Client: The target is a diguanylate cyclase from a Phycisphaerales bacterium.

Target sequence: MVDIDNFKTINDTYGHHAGDAAIKKVSTKIQACIRKIDIAARYGGDEFAVILPSSTMEDAKTVAERIVKEVSSTPIMWDMNKIQLSVSVGVGQFDSNMSPEEITRCSDKALYEAKLAGKNTFRIFELSKQN

Starting binder: SELGLFIFAIPASPDNNYGLPDSMRRKFGHRVGDDDDPDRAYLIDLDEEVVAAMEREAERLGDRGAQRAVALLRAILNLMEARERRRRAAQ

Folding the sequences together gives this model.
């Protein structure tokens, strides 16, 4: 059984084409969970970002929960193998006055905390409690 | 080596829209999957060439909302590149 928060292990065990299938599945689930006006981005094939314009923290929580659940509930069938997937999510609501650097630094902390909490989950960075 | 996702929620503001016009989403993004859902969100594959081209196009259009969205995408690219450098250094 491959650790699904370990994308390199999927590639090493089942080959790069299986890893590409995992990325495509995750991409499809993200796109299905957000609005047309939302902005989805991918880096390096295995890292993703979503910008939710005109959204509350509650909206962002709903999207994060849906993505985590949709990814974990839909394994990939590859060469007769069932490959289980999951994602870890850092969620933040950001003041439009925050610099892009502040936004990204806070989000990096939230993602790190989600991974420490056992992966396959999300963690929220609250703007009013930046420490 | 892990699949990570960042979600950035931006509260509504009359003066600080973060939006890419449809022309930029089509030019720089793509849809994953087989259906023709016209409401499906586009996915932008980030690298320096793409972000630089998006910066030029947002400036060409004079679209302040697009310029702000691309500035955030630039910061996201920088974050992901820094994370990649840290990951390589730890191997």
């Amino acid at each position: 059984m491959v650790d699904i928060d370990n994308f390199k292990t999927i590639n090493d065990t089942y080959g790069h084409h299986a890893g590409d299938a995992a990325i495509k599945k995750v991409s499809t689930k993200i796109q299905a969970c957000i609005r047309k006006i939302d902005i989805a981005a991918r880096y390096g094939g295995d890292e993703f970002a979503v910008i939710l314009p005109s959204s509350t923290m509650e909206d962002a929580k709903t999207v994060a929960e849906r993505i985590v659940k949709e990814v974990s509930s839909t394994p990939i069938m590859w060469d007769m193998n069932k490959i289980q997937l999951s994602v870890s999510v850092g969620v933040g609501q950001f003041d439009s006055n925050m610099s892009p650097e502040e936004i990204t630094r806070c989000s990096d902390k939230a993602l790190y905390e989600a991974k420490l909490a056992g992966k396959n989950t999300f963690r929220i960075f609250e703007l009013s409690k930046q420490n | 080596s892990e699949l990570g996702l960042f979600i950035f929620a931006i509260p509504a503001s009359p003066d600080n829209n973060y939006g890419l016009p449809d022309s930029m989403r089509r030019k720089f993004g793509h849809r994953v999957g087989d259906d023709d859902d016209p409401d499906r969100a586009y996915l932008i594959d980030l690298d320096e060439e793409v972000v630089a081209a998006m910066e030029r196009e947002a400036e060409r259009l004079g679209d302040r909302g697009a310029q702000r969205a691309v500035a955030l995408l630039r910061a996201i690219l920088n974050l992901m590149e820094a994370r990649e450098r840290r990951r390589r250094a730890a191997q």

Consultant: Every structure and outcome here is a computer prediction, not a laboratory measurement.

Client: The first design has D39S and A71F. Binder D39 grazes target K36, and A71 grazes target P100. Is it predicted to hold the target more tightly?

Consultant: Seemingly not; its predicted grip stays similar, so the start remains the best design so far. F71 rests against P100, while S39 stays marginal. Extra nonpolar contact there brings no evident gain.

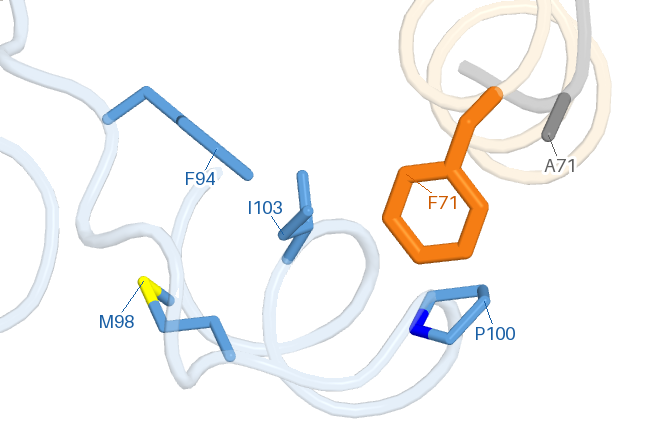
A71F near target F94, P100 and I103, with the old side chain gray, the new one orange and target residues blue. Throughout, dashed lines are the polar contacts of just the one model drawn; the discussion ignores those that don't recur across predictions.

Client: Binder F8 pairs its backbone with target V50 and L52 and touches I51, I103 and S107. M80 meets target Y43, E47 and F48, and R83 forms salt bridges with E47 and D108. Verdict on F8V, M80W and R83Y?

Consultant: Neutral in the prediction, so none is kept. V8 loses its pairing and packing, and Y83 loses the bridges. W80 covers more surface and hydrogen-bonds to target E47, perhaps compensating.

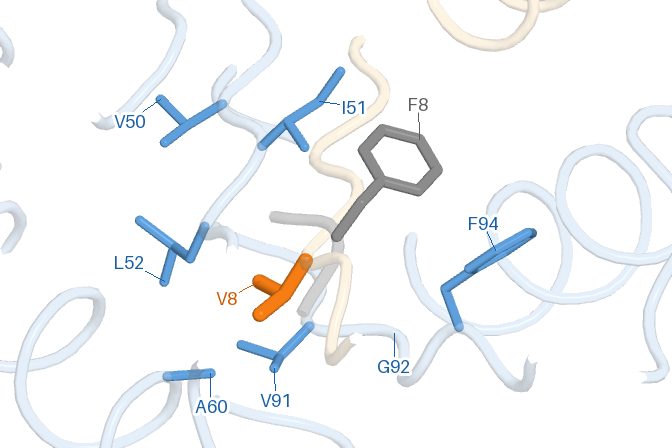
F8V near target V50, I51 and L52.

Client: Binder E2 forms salt bridges with target K115 and K119, and L46 lies against target A41. Is weaker binding predicted with E2Y and L46I?

Consultant: No, comparable binding is predicted, and we keep neither. Y2 packs against both lysines and hydrogen-bonds to K119, possibly replacing the lost charge attraction. I46 also reaches target Y43.

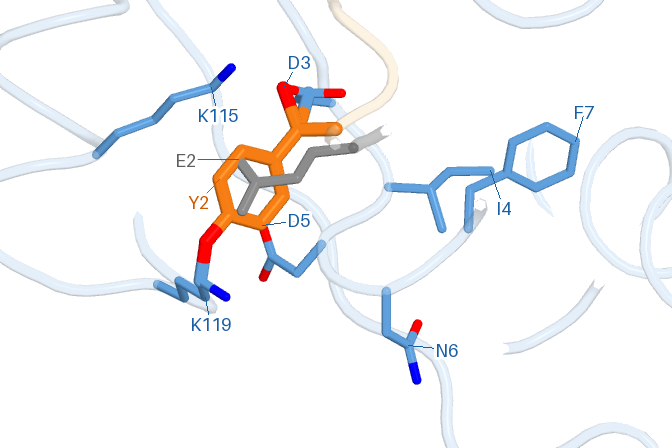
E2Y near target K115 and K119.

Client: Binder S1 skims target N6, F6 touches target A49, S107, D108 and L111, and A9 meets target S55 and Q93. Tag S1A, F6I and A9M as better, worse or tie.

Consultant: A predicted tie, so the start stays. A1 contacts target D5 and N6, and M9 extends to target T56, M57 and A60, but I6 packs only against S107. Gains and losses may cancel.

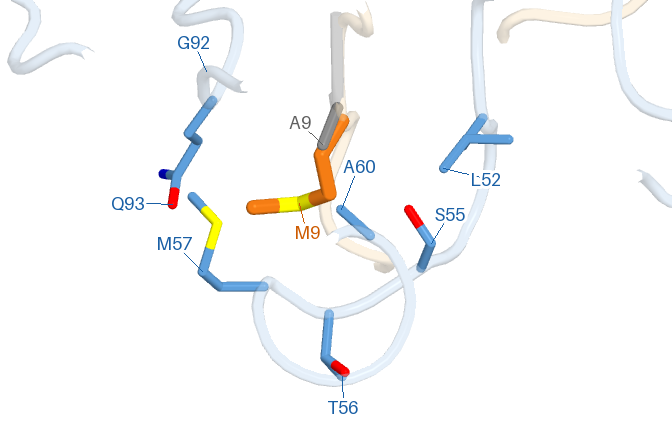
A9M near target T56, M57 and A60.

Client: Binder Y18 brushes target P53, and L77 sits against target Y43. What would you expect Y18I and L77I to do to binding?

Consultant: Probably nothing, and both are dropped. I18 remains peripheral and I77 still meets Y43, so the swaps appear to preserve the old roles.

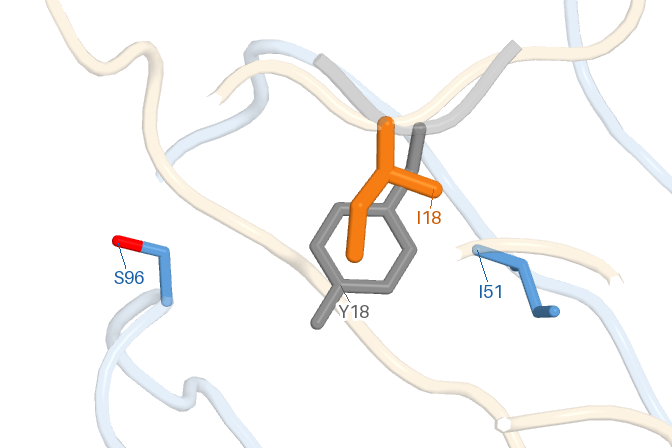
Y18I near target I51 and S96.

Client: Binder I7 nestles among target L52, A64, V89 and V91, while A69 hardly reaches target I39 and I51. Do I7F and A69V tighten the predicted hold?

Consultant: Seemingly not; the modelled grip is similar, so neither stays. F7 reaches target V50, V63 and I67, and V69 meets I39. However, binder L5 loses its backbone bond to target S88, suggesting that the strand shifts to accommodate the ring.

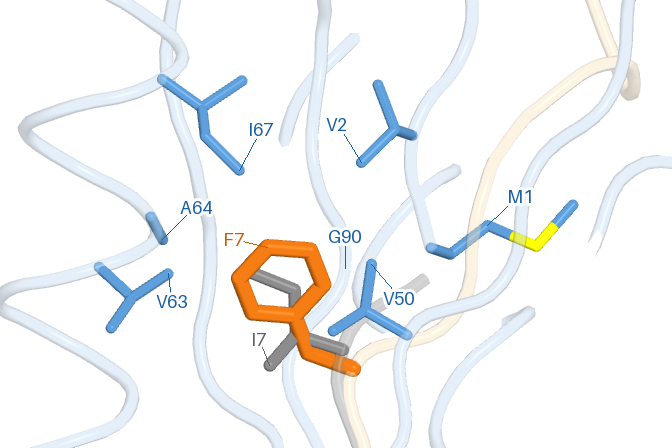
I7F near target V50, V63, A64 and I67.

Client: Binder R25 lies just within reach of target K36 and I37, and M80 contacts target Y43, E47 and F48. Verdict on R25E and M80H?

Consultant: Computed as neutral; the start still stands. E25 makes little contact. H80 hydrogen-bonds to E47 but leaves F48, and binder L77 and E81 lose Y43. The polar bond may merely offset lost packing.

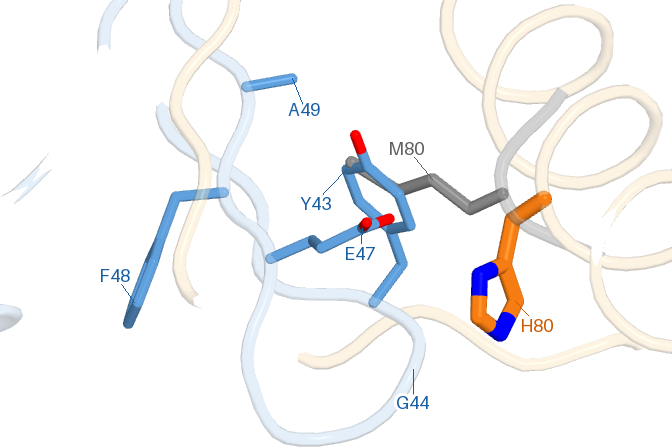
M80H near target Y43, G44 and E47.

Client: Next come F6L and M80F. Binder F6 touches target A49, S107, D108 and L111, and M80 touches Y43, E47 and F48. Is weaker binding expected?

Consultant: No, better binding is predicted, making this the best design so far. L6 keeps its backbone pairing and packing except at D108, while F80 adds target A49. Leucine and a nonpolar ring may fit these neighboring surfaces well, though neither swap can take sole credit.

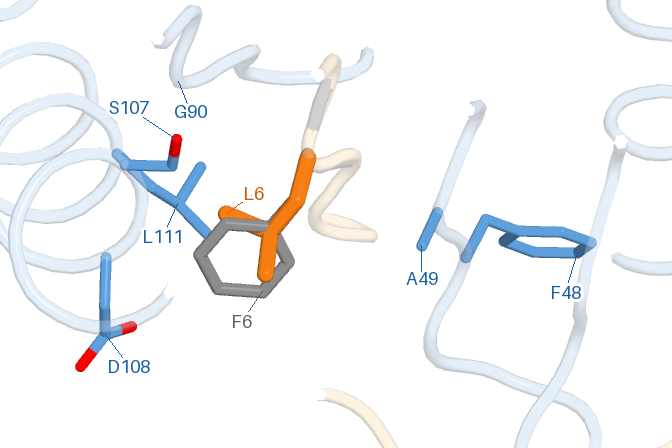
F6L near target A49, S107, D108 and L111.

Client: Binder G4 has only a backbone bond to target F48, and L20 touches target I39. Is G4S with L20M better, worse or a tie?

Consultant: Better in the prediction, and both join the best design so far. S4 adds a backbone bond to target D46, touches L111 and hydrogen-bonds to K115. M20 still meets I39. Serine plausibly steadies the strand more than flexible glycine, but it is not tested alone.

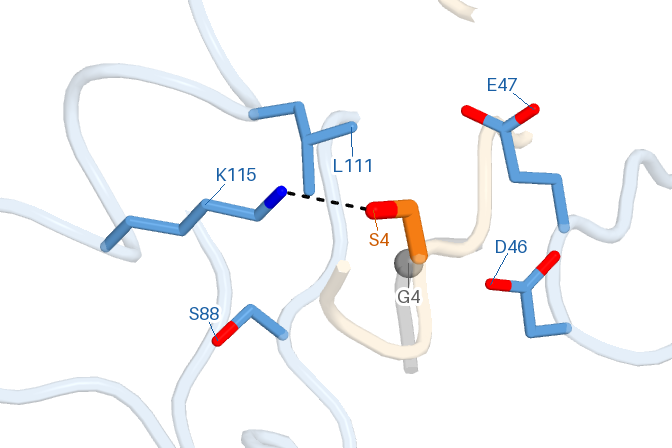
G4S near target D46, L111 and K115.

Client: Binder V32 rests on target K24, S27 and Q31, and R83 bridges to target E47 and D108. What are V32N and R83K expected to do to binding?

Consultant: Probably weaken it, going by the prediction, so both are discarded. N32 loses its packing and backbone bond to Q31, and K83 bridges only to D108. Since R83Y appears in a tie, I suspect the lost valine more.

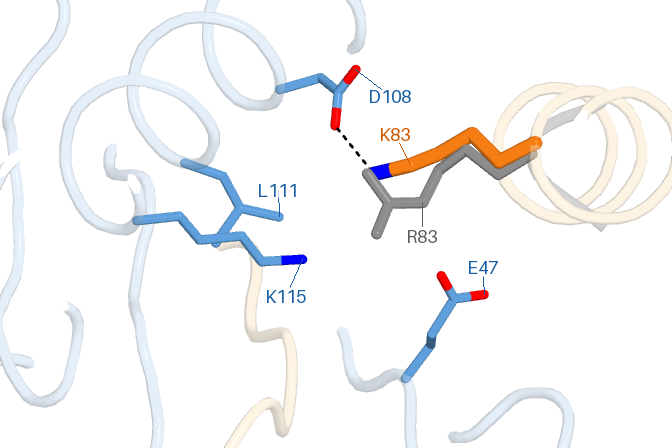
R83K near target E47 and D108.

Client: Binder A12 touches target S54, and L43 touches target Q31, A40, A41 and R42. Is the A12E and L43V design predicted to hold on more tightly?

Consultant: Seemingly not; its predicted grip loosens, and we keep neither. E12 still meets S54, but the shorter V43 misses R42. Binder S4 also loses target L111 and K115, so the cost may be spread out.

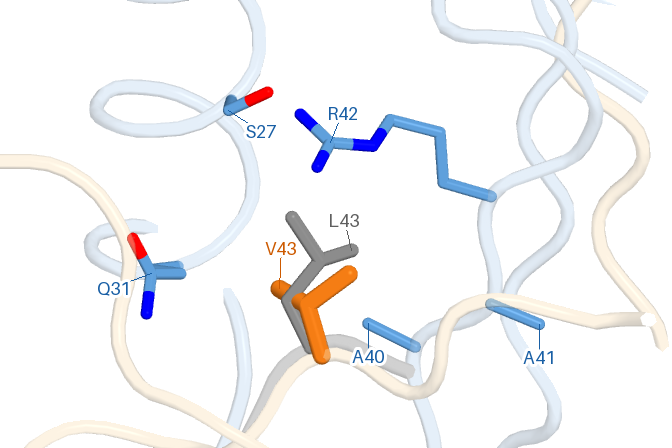
L43V near target A40, A41 and R42.

Client: Binder E2 bridges to target K115 and K119, V32 lies on target K24, S27 and Q31, and D45 bridges to target R42. Verdict on E2W, V32A and D45L?

Consultant: Detrimental in the prediction, so all are dropped. W2 leaves the lysines for target I4 and D5, A32 scarcely makes contact, and L45 touches R42 without complementing its charge. Any of these losses could contribute.

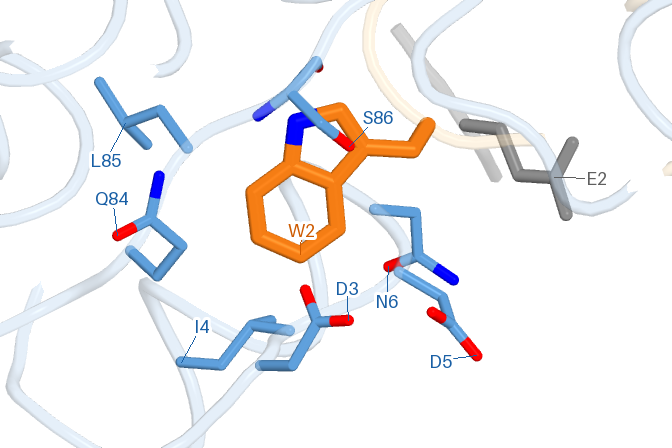
E2W near target I4 and D5.

Client: Binder L5 sits among target I30, F48, A49, I67 and V89. D45 pairs with target R42, and I76 touches target A49. Is weaker binding predicted with L5Y, D45W and I76L?

Consultant: Yes, weaker binding is predicted, and none is retained. Y5 adds target V26 and V87 but brings a hydroxyl into greasy surroundings. L76 adds target T104. W45 forfeits the salt bridge, a plausible cost shared with D45L.

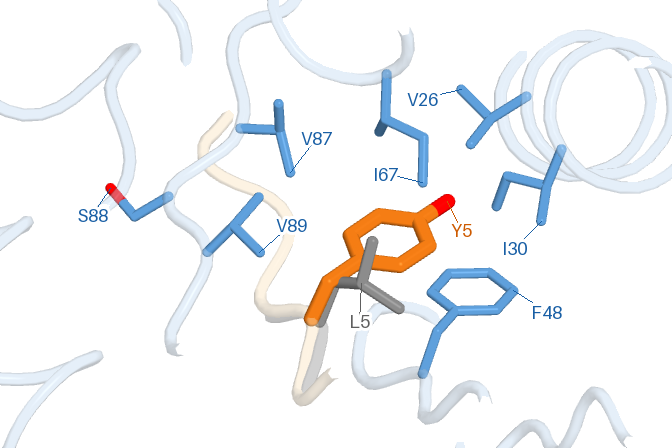
L5Y near target V26, I30, F48 and V87.

Client: Binder L6 contacts target S107 and L111, and F8 contacts target I51, I103, T104 and S107. How would you tag L6I with F8S?

Consultant: A modelled tie, so neither carries forward. I6 keeps those contacts and adds target A49. S8 loses the ring's packing but retains backbone bonds to target V50 and L52. Together with F8V, this suggests the ring is dispensable.

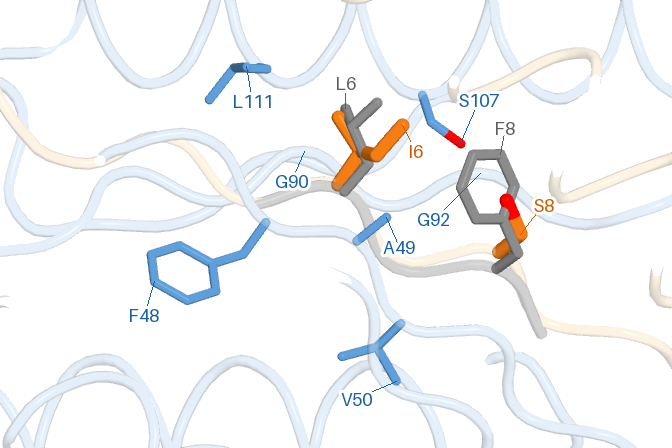
L6I and F8S near target A49, V50, S107 and L111.

Client: Binder L5 occupies the pocket around target I30, F48 and I67, and A69 skims target I39 and I51. What would you expect from L5F and A69G?

Consultant: Probably no change in predicted binding, so we keep neither. F5 trades target A49 for V87, and G69 stays marginal. The pocket seems to accept a ring, pointing to tyrosine's hydroxyl or its companion swaps in the L5Y result.

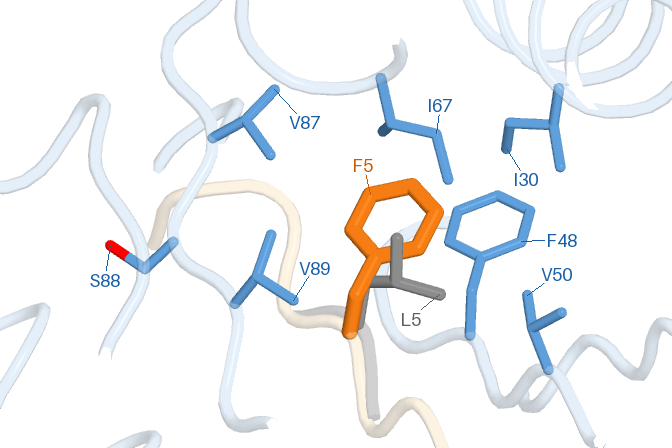
L5F near target I30, F48, I67 and V87.

Client: Binder L3 touches target I4, F7 and D46, and E81 touches target Y43. Are L3M and E81R expected to give a tighter hold?

Consultant: Seemingly not; the computed grip stays similar, and both are dropped. M3 reaches target A22, I23, V26 and F48, but binder E2 loses its bridge to target K115, perhaps cancelling the gain. R81 still touches Y43 despite the reversed charge.

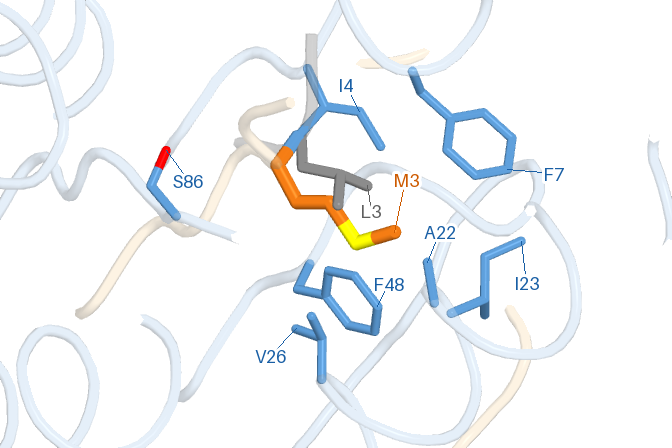
L3M near target F7, A22, I23 and V26.

Client: Binder I7 contacts target L52, A64, V89 and V91, and E81 lies against target Y43. Verdict on I7L and E81G?

Consultant: Predicted to be detrimental, so neither stays. L7 keeps its backbone pairing and trades V89 for target V50, A60 and V63. G81 largely loses Y43, and binder F80 loses target A49. Glycine may loosen that helix, though leucine could also contribute.

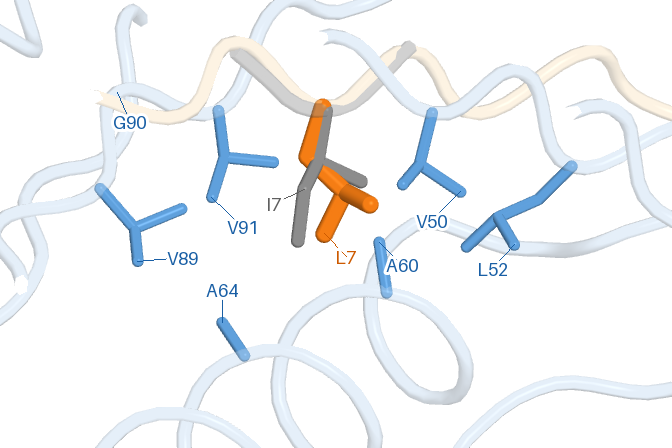
I7L near target V50, A60, A64 and V89.

Client: Binder E2 bridges to target K115 and K119, A12 touches target S54, and A75 touches target P100. Is weaker binding expected with E2D, A12P and A75Q?

Consultant: No, better binding is predicted, and all three enter the best design so far. D2 touches K119 without salt bridges, P12 stays against S54, and Q75 leaves P100. Binder F8 shifts toward target F125, and L72 gains target F94. Proline might stiffen its loop, but the contacts do not clearly explain the gain.

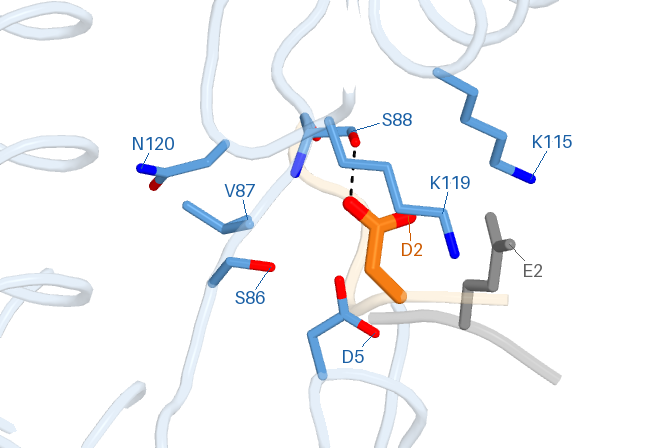
E2D near target K115 and K119.

Client: Which design is best overall?

Consultant: That last one, carrying E2D, G4S, F6L, A12P, L20M, A75Q and M80F. It is predicted to bind far better than the start, with a confidently modelled interface.

Final binder: SDLSLLIFAIPPSPDNNYGMPDSMRRKFGHRVGDDDDPDRAYLIDLDEEVVAAMEREAERLGDRGAQRAVALLRQILNLFEARERRRRAAQ

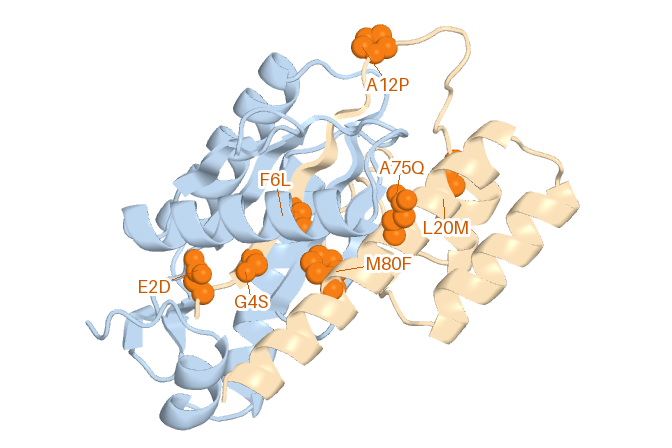
The final complex, with the target pale blue, the binder pale orange and the changed side chains as orange spheres.

Client: What does this target want from a binder?

Consultant: The predictions favor a strand, binder residues 3 to 10, whose backbone pairs with target F48, V50 and L52 on one side and S88, G90 and G92 on the other. Binder positions 5 and 7 suit nonpolar side chains, with leucine and isoleucine retained and phenylalanine tolerated. The best design has serine at 4 and leucine at 6 beside target L111, and proline at 12. Position 8 is forgiving, and the salt bridges at 2 appear dispensable.

On the binder's helix, the predictions favor phenylalanine at 80 against target Y43, F48 and A49, with R83 near target E47 and D108. Elsewhere on the binder, they favor valine at 32 against target S27 and Q31, and leucine at 43 and aspartate at 45 beside target R42.

They argue against shrinking or polarizing binder position 32, removing the charge at 45, or placing tyrosine at 5 or glycine at 81. Added bulk often brings contacts without a predicted gain. Because the swaps come in groups, each single-position preference remains an inference.